Substitutions in a nanobody against a putative nucleotidyltransferase

The target is a putative nucleotidyltransferase from Bacteroidota, possibly one domain of the protein: MEIINIHTKTLERLCQKYSVKRMYVFGSVTTPLFTQESDLDFLIDFDDKLDFATYANNFFLLQEELSNLFHRKIDLITEKSLRNPYLIESINASKKMIYGSE

The starting nanobody, numbered sequentially along its chain, is: QVQLAESGGGLVQAGGSLRLSCAASGRTESILIMGWFRQAPGKERDFVAGIEVKGGSTYYADSVKGRFTITRDNYKNTLYLQMDSLKPEDTAVYYCKGLYRSDYYGIFSTVWGQGTLVTVSS

Co-folded model of the target and the binder:
Amino acid sequence: MEIINIHTKTLERLCQKYSVKRMYVFGSVTTPLFTQESDLDFLIDFDDKLDFATYANNFFLLQEELSNLFHRKIDLITEKSLRNPYLIESINASKKMIYGSE
Amino acid sequence: QVQLAESGGGLVQAGGSLRLSCAASGRTESILIMGWFRQAPGKERDFVAGIEVKGGSTYYADSVKGRFTITRDNYKNTLYLQMDSLKPEDTAVYYCKGLYRSDYYGIFSTVWGQGTLVTVSS
């Protein structure tokens, strides 16, 4: 989690820039197993008012900006695309909100 | 799956022009966004230009606005980047990136091409 906390202000600016309503991290970054070679897993929810074209473009750009910020592969998943109940359970078990509110 | 292959890179004098191509193959009907990124030696990969497939909306980095034009041929599933008024600082490996909808669970997936080198000499 320390790598996330270092970049809190930049993450806030990116979320505002790309209309992200909520952002979580999950997976290894929330555990002692996290290393310099680990991927970063983000779960996001965009503003409900975005049209689909803007939503897709913001996803496209945000993923690369996060990769540049953290110097590693970014797995970016939207809440609206989650359907696998086992994946949902796994994410919910480890997720930690880093931007936004319920 | 989707695969991307870039071509058209090369050596050109400053002030010159090049046209890059990115051929998409596989499940190309699922592609939502295509774009160009570039990476200069020792630098991060930066956004250049993007196009929304369905609506045709285009987006450009400030550094290339007015000089570069992104277009797409819907029938050939080929993305183009027309680069005019080239500068030495445009020297980079140019990568094509695609965002597509996976059939499985409706999740977005992304794919990169292998890159094509553009060298702009002064």

All structures and binding effects here are predicted by computation; none is measured in a laboratory.

Given M34L in the binder's CDR1, the model expects binding to be essentially unaltered. Methionine and leucine both only graze target F60, so this exchange of hydrophobic side chains changes little at the interface. The starting sequence remains the working design.

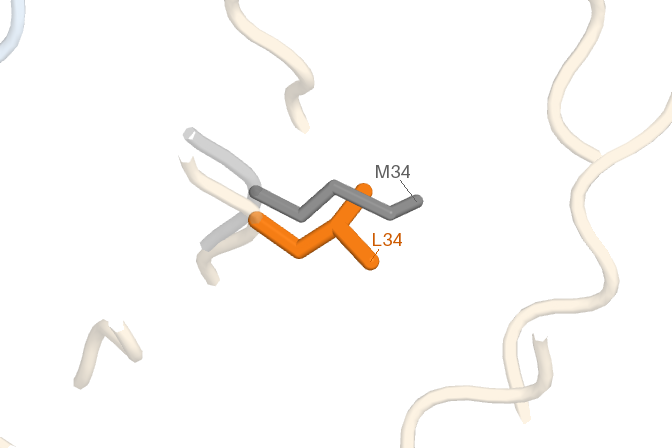
Close-up of M34L, with the old side chain gray and the new one orange; target residues, blue in these views, are too distant to appear here. Each close-up shows one of several predicted models, with close polar atoms joined by dashes; the description keeps to bonds found in a majority of the models.

With E29D, also in CDR1, the binder is predicted to bind about as before. The side chain shortens but keeps its charge, and neither version holds a steady contact with the target. The substitution is not kept.

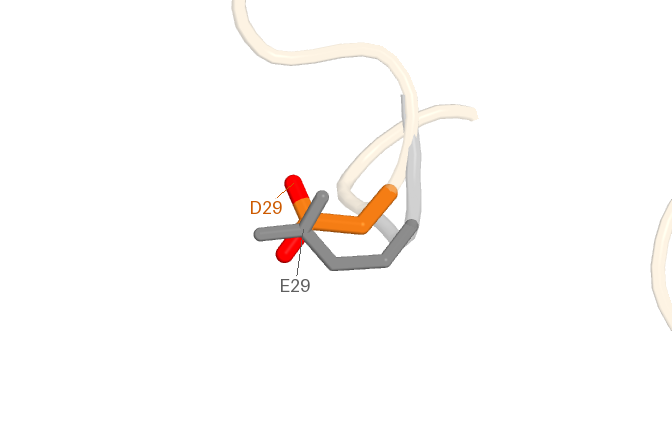
E29D, with no target residue near enough to draw.

The K97N/I107V variant, in CDR3, is predicted to be less able to bind. Binder K97 rests against target F60 and hydrogen-bonds to its backbone and to target Q63, while binder I107 lies against target S81. The variant cannot be placed confidently. Shorter side chains may fall short of these partners, though their effects cannot be separated, and both are dropped.

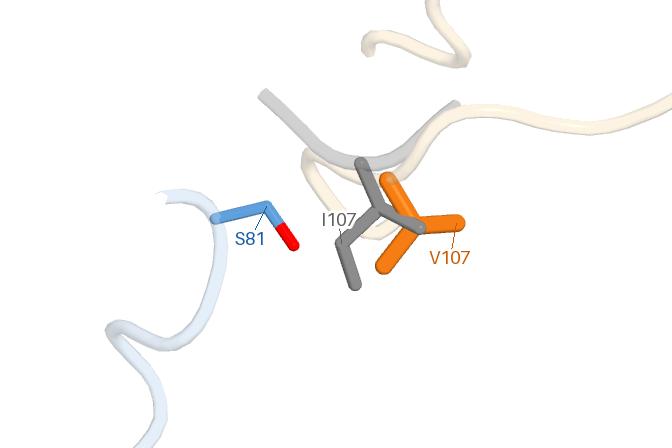
I107V overlaid on the earlier pose, beside target S81.

For I33V/Y59F, predicted binding increases. In CDR1, isoleucine 33 touches the target's helical residues A56, N57 and F60; valine keeps A56 and F60 but leaves N57. In CDR2, binder residue 59 loses its hydroxyl and still lies against target N57. Trimming either side chain may ease the fit around N57, but neither can be credited alone. This becomes the working design.

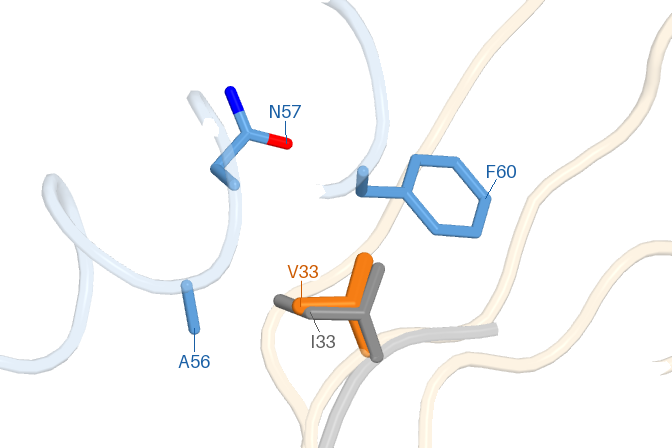
I33V with target A56, N57 and F60.

Given G55D in CDR2, the model expects diminished binding. Neither glycine nor aspartate contacts the target steadily, and elsewhere binder K97 regains a hydrogen bond to target Q63. The contacts do not explain the decline, and the working design stands.

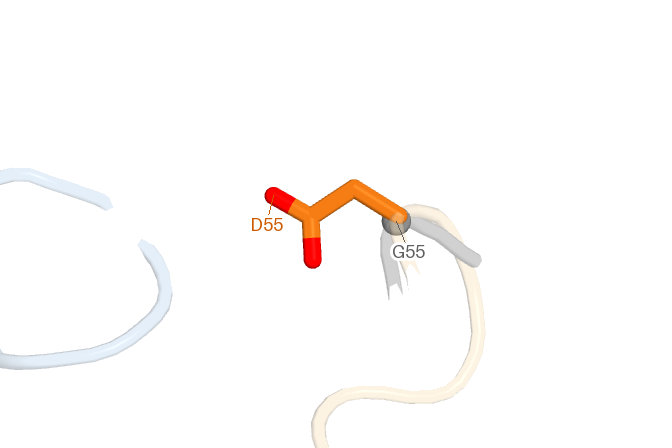
G55D, with the old binder overlaid on the new pose and no target residue close enough to show.

With G98E in CDR3, the binder is predicted to bind far less readily. The glycine sits just within reach of target F60, and glutamate yields no reliable pose. There is probably little room for a side chain here, especially a charged one near an aromatic ring. Glycine stays.

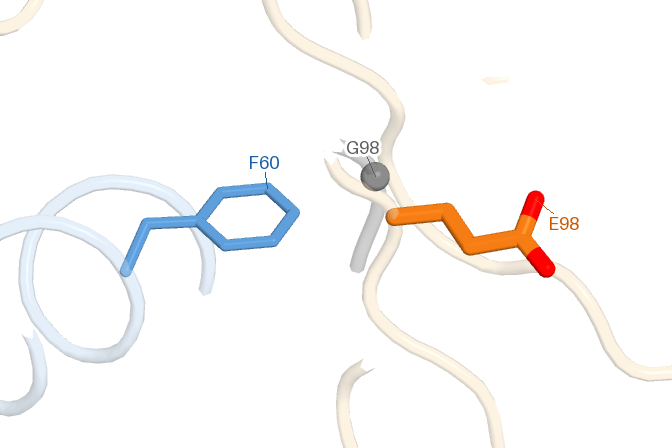
G98E beside target F60.

The K97Y variant is predicted to be much less able to bind. In the working design, this lysine lies along target F60, hydrogen-bonds to its backbone and forms a salt bridge with target E64. Tyrosine leaves the complex uncertain. A rigid, neutral ring presumably cannot replace a flexible chain that offers both a nonpolar stem and a charged tip, so lysine is retained.

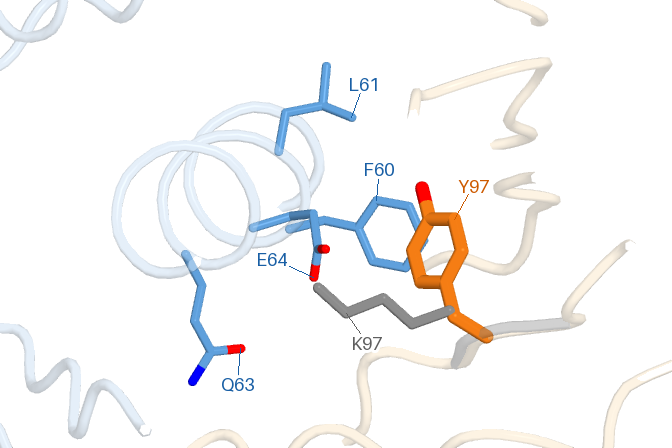
K97Y overlaid on the earlier pose, with target F60, L61, Q63 and E64.

For V33K, predicted binding falls sharply. Binder V33 fits against target A56 and F60, whereas the lysine variant has no dependable placement. Burying a long, charged side chain on this small hydrophobic patch is likely to be costly. Valine stays.

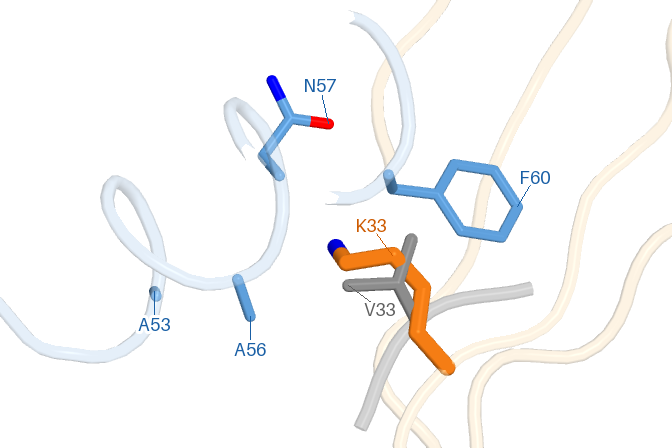
V33K with target A53, A56, N57 and F60.

Given F59V in the binder, the model expects greatly diminished binding. The phenylalanine ring lies against target N57, and with valine no convincing pose emerges. A short, branched side chain probably cannot cover the same surface. The variant is set aside.

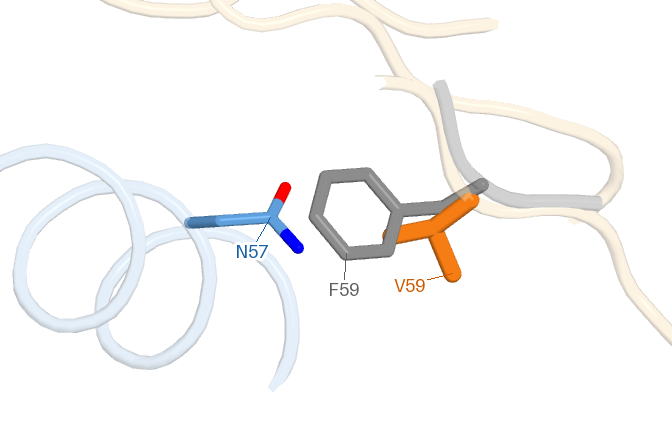
Binder F59V beside target N57.

With Y105H in CDR3, the binder is predicted to bind much as before. Tyrosine rests on target N84, while histidine only brushes target S81, R83 and N84. Loosening this contact costs little, which suggests that it is peripheral. The working design keeps tyrosine.

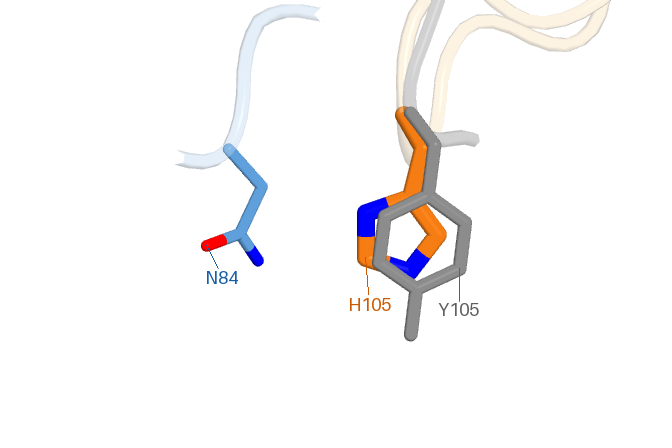
Y105H beside target N84.

The G35D/G98L/I107T/F108N variant is predicted to be far less able to bind. Binder G35 in CDR1 and G98 both skirt target F60, binder I107 meets target S81, and binder F108 nestles against target F52, Y55 and F59. The variant has no trustworthy pose. Crowding near F60 and polar replacements for hydrophobic side chains are both plausible causes. None of the substitutions is kept.

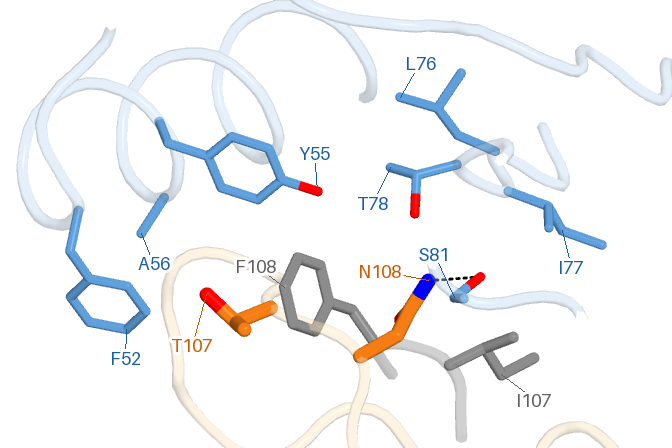
F108N and I107T with target F52, Y55, A56, L76, I77, T78 and S81.

For G98N, predicted binding decreases. Asparagine grazes target F60 just as glycine does, so the contacts alone give no reason. Together with G98E, the result suggests that this position needs glycine's small size or backbone freedom, and glycine again stays.

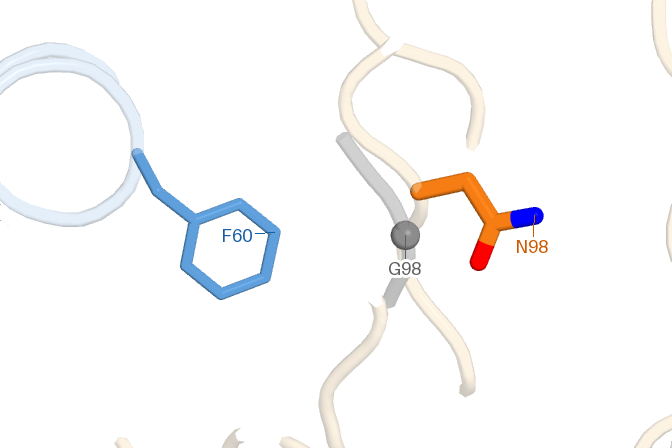
G98N beside target F60.

Given L32F/E52R/Y105L/I107K, the model expects greatly diminished binding. Beforehand, binder L32 in CDR1 touches target F52, binder E52 in CDR2 touches target A53, and binder Y105 and I107 meet target N84 and S81, respectively. Afterwards the binder cannot be positioned with confidence. Added bulk or the new positive charges could be responsible, but no single cause is isolated. All are discarded.

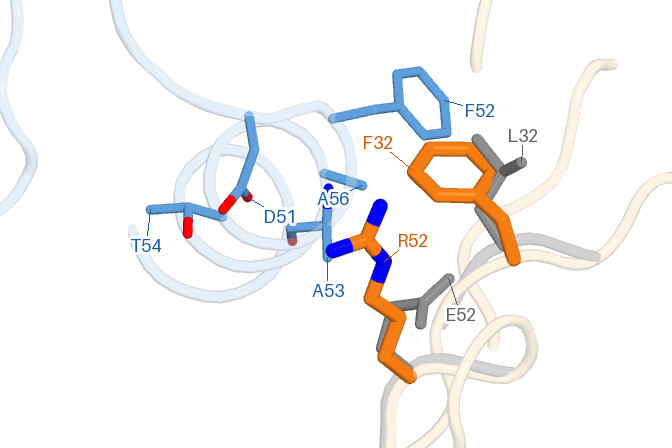
Binder E52R and L32F overlaid on the earlier pose, with target D51, F52, A53, T54 and A56.

With E52N, the binder is predicted to bind far more readily. Glutamate merely rests against target A53. Asparagine keeps that contact and adds hydrogen bonds to the A53 backbone and to target N57, probably because its shorter, neutral amide can donate hydrogen bonds as well as accept them. Elsewhere, binder F59 now reaches target L61, and binder K97 bonds to target Q63 and lies against E64. This becomes the working design.

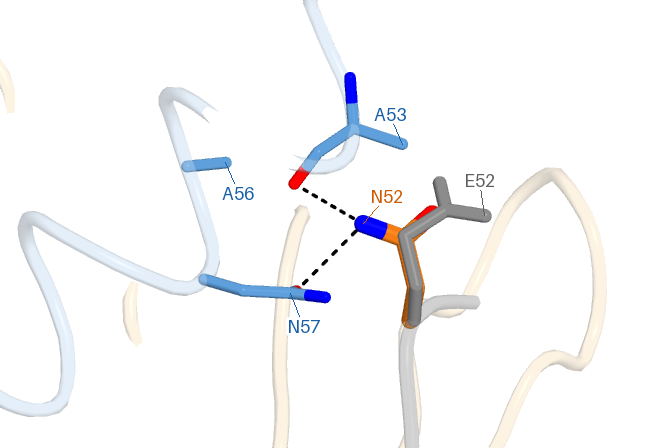
Binder E52N with target A53, A56 and N57.

The binder's F59L variant is predicted to be much less able to bind. Phenylalanine now spans target N57, F60 and L61, and leucine gives no credible pose. As with valine, hydrophobicity alone seems insufficient, pointing to a need for a broad, flat ring. Phenylalanine stays.

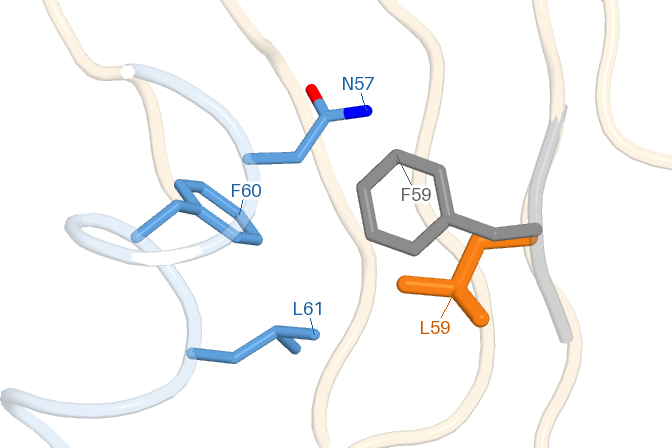
Binder F59L overlaid on the earlier pose, with target N57, F60 and L61.

For L99Q/F108Y in CDR3, predicted binding drops steeply. Binder L99 sits among target A56, F59 and F60, and binder F108 against target F52, Y55 and F59. The variant's placement is uncertain. Both substitutions bring polar groups into a largely aromatic patch, where they may lose water without finding partners. Either could be at fault, and neither is kept.

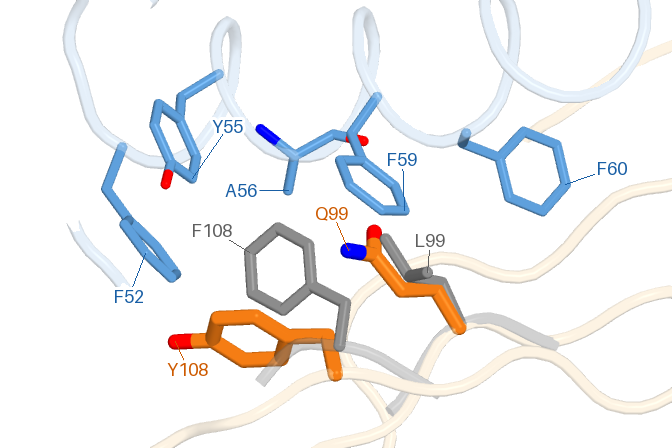
F108Y and L99Q overlaid on the earlier pose, with target F52, Y55, A56, F59 and F60.

Given V33I/G35Y, the model expects much weaker binding. Binder V33 contacts target A56 and F60, with binder G35 at the edge of F60, and the variant finds no reliable pose. Isoleucine 33 is accommodated in the starting design, so a tyrosine crowding F60 is the likelier cause, although it is not tested alone. The working design stands.

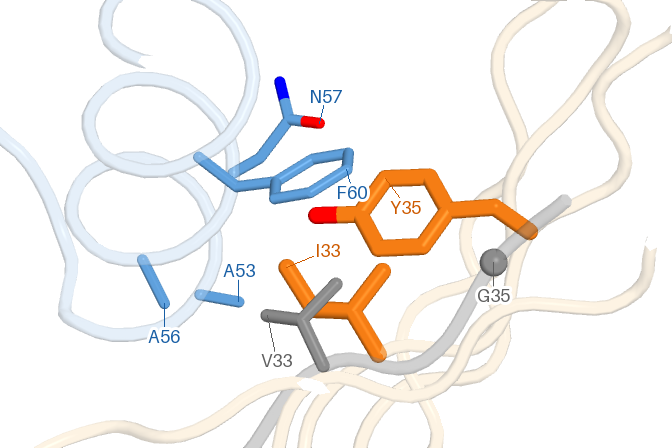
V33I and G35Y with target A53, A56, N57 and F60.

With G55D/Y105T/I107L/F108L, the binder is predicted to bind more readily. Binder I107 only brushes target S81 in the working design, whereas leucine settles against both S81 and the target's strand residue I77. Binder L108 keeps target Y55 and F59 but gives up F52. Binder D55 lightly touches target A53, and T105 loses tyrosine's faint contacts with target S81, R83 and N84. Binder E44 also loses its hydrogen bond to target H71, and K97 its contacts with target Q63 and E64. Better hydrophobic fit in CDR3 may outweigh these losses, but no substitution is isolated, and G55D alone is unfavorable in the earlier background. All are carried forward.

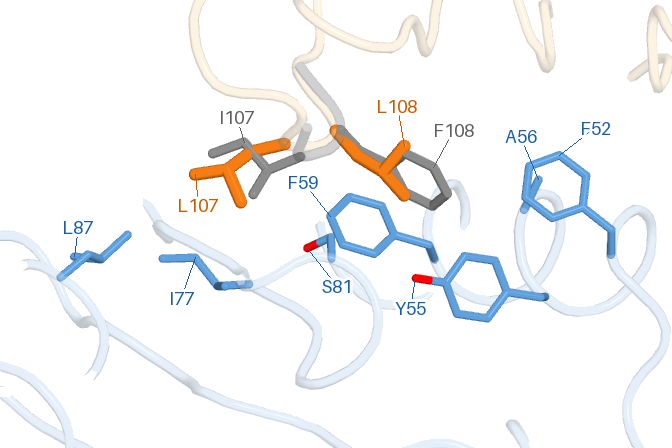
F108L and I107L with target F52, Y55, A56, F59, I77, S81 and L87.

This last variant is the best overall, with a confidently modelled interface and predicted binding far better than at the start. It carries I33V/E52N/G55D/Y59F/Y105T/I107L/F108L: QVQLAESGGGLVQAGGSLRLSCAASGRTESILVMGWFRQAPGKERDFVAGINVKDGSTFYADSVKGRFTITRDNYKNTLYLQMDSLKPEDTAVYYCKGLYRSDYTGLLSTVWGQGTLVTVSS

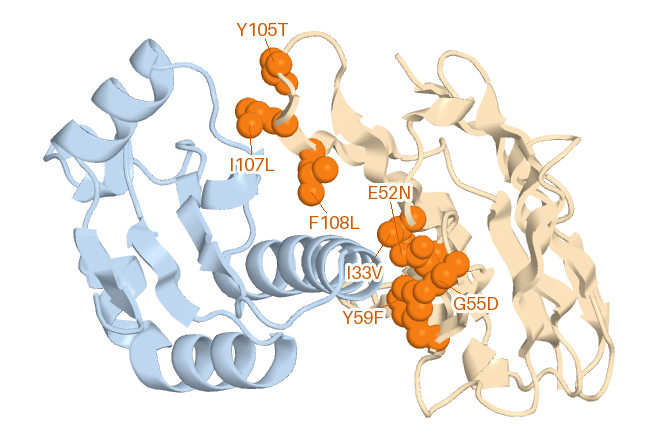
The final complex, with the target pale blue, the binder pale orange and side chains that differ from the start as orange spheres.

The predictions favor a binder that covers the target's helical surface around A56, F59 and F60 with closely fitting hydrophobic side chains. That means a compact one such as valine at binder position 33, leucine at 99 and an aromatic ring at 59. Binder L32, L107 and L108 extend the cover to target F52, Y55, I77 and S81. Framework residues F37, F47 and W112 lie against target F60, L61 and E64, and E44 and R45 meet target N68, though none of these is varied.

Polar groups are favored where they have partners: asparagine at binder position 52 for target N57 and the A53 backbone, and lysine at 97 for the F60 backbone. Binder positions 29, 34 and 105 tolerate the modest changes tried. The predictions argue against a side chain at 98, a positive charge at 33, a small aliphatic residue at 59 and replacing K97. On the less certain evidence of combined substitutions, they also disfavor anything larger than glycine at 35 and polar groups at 99 or 108.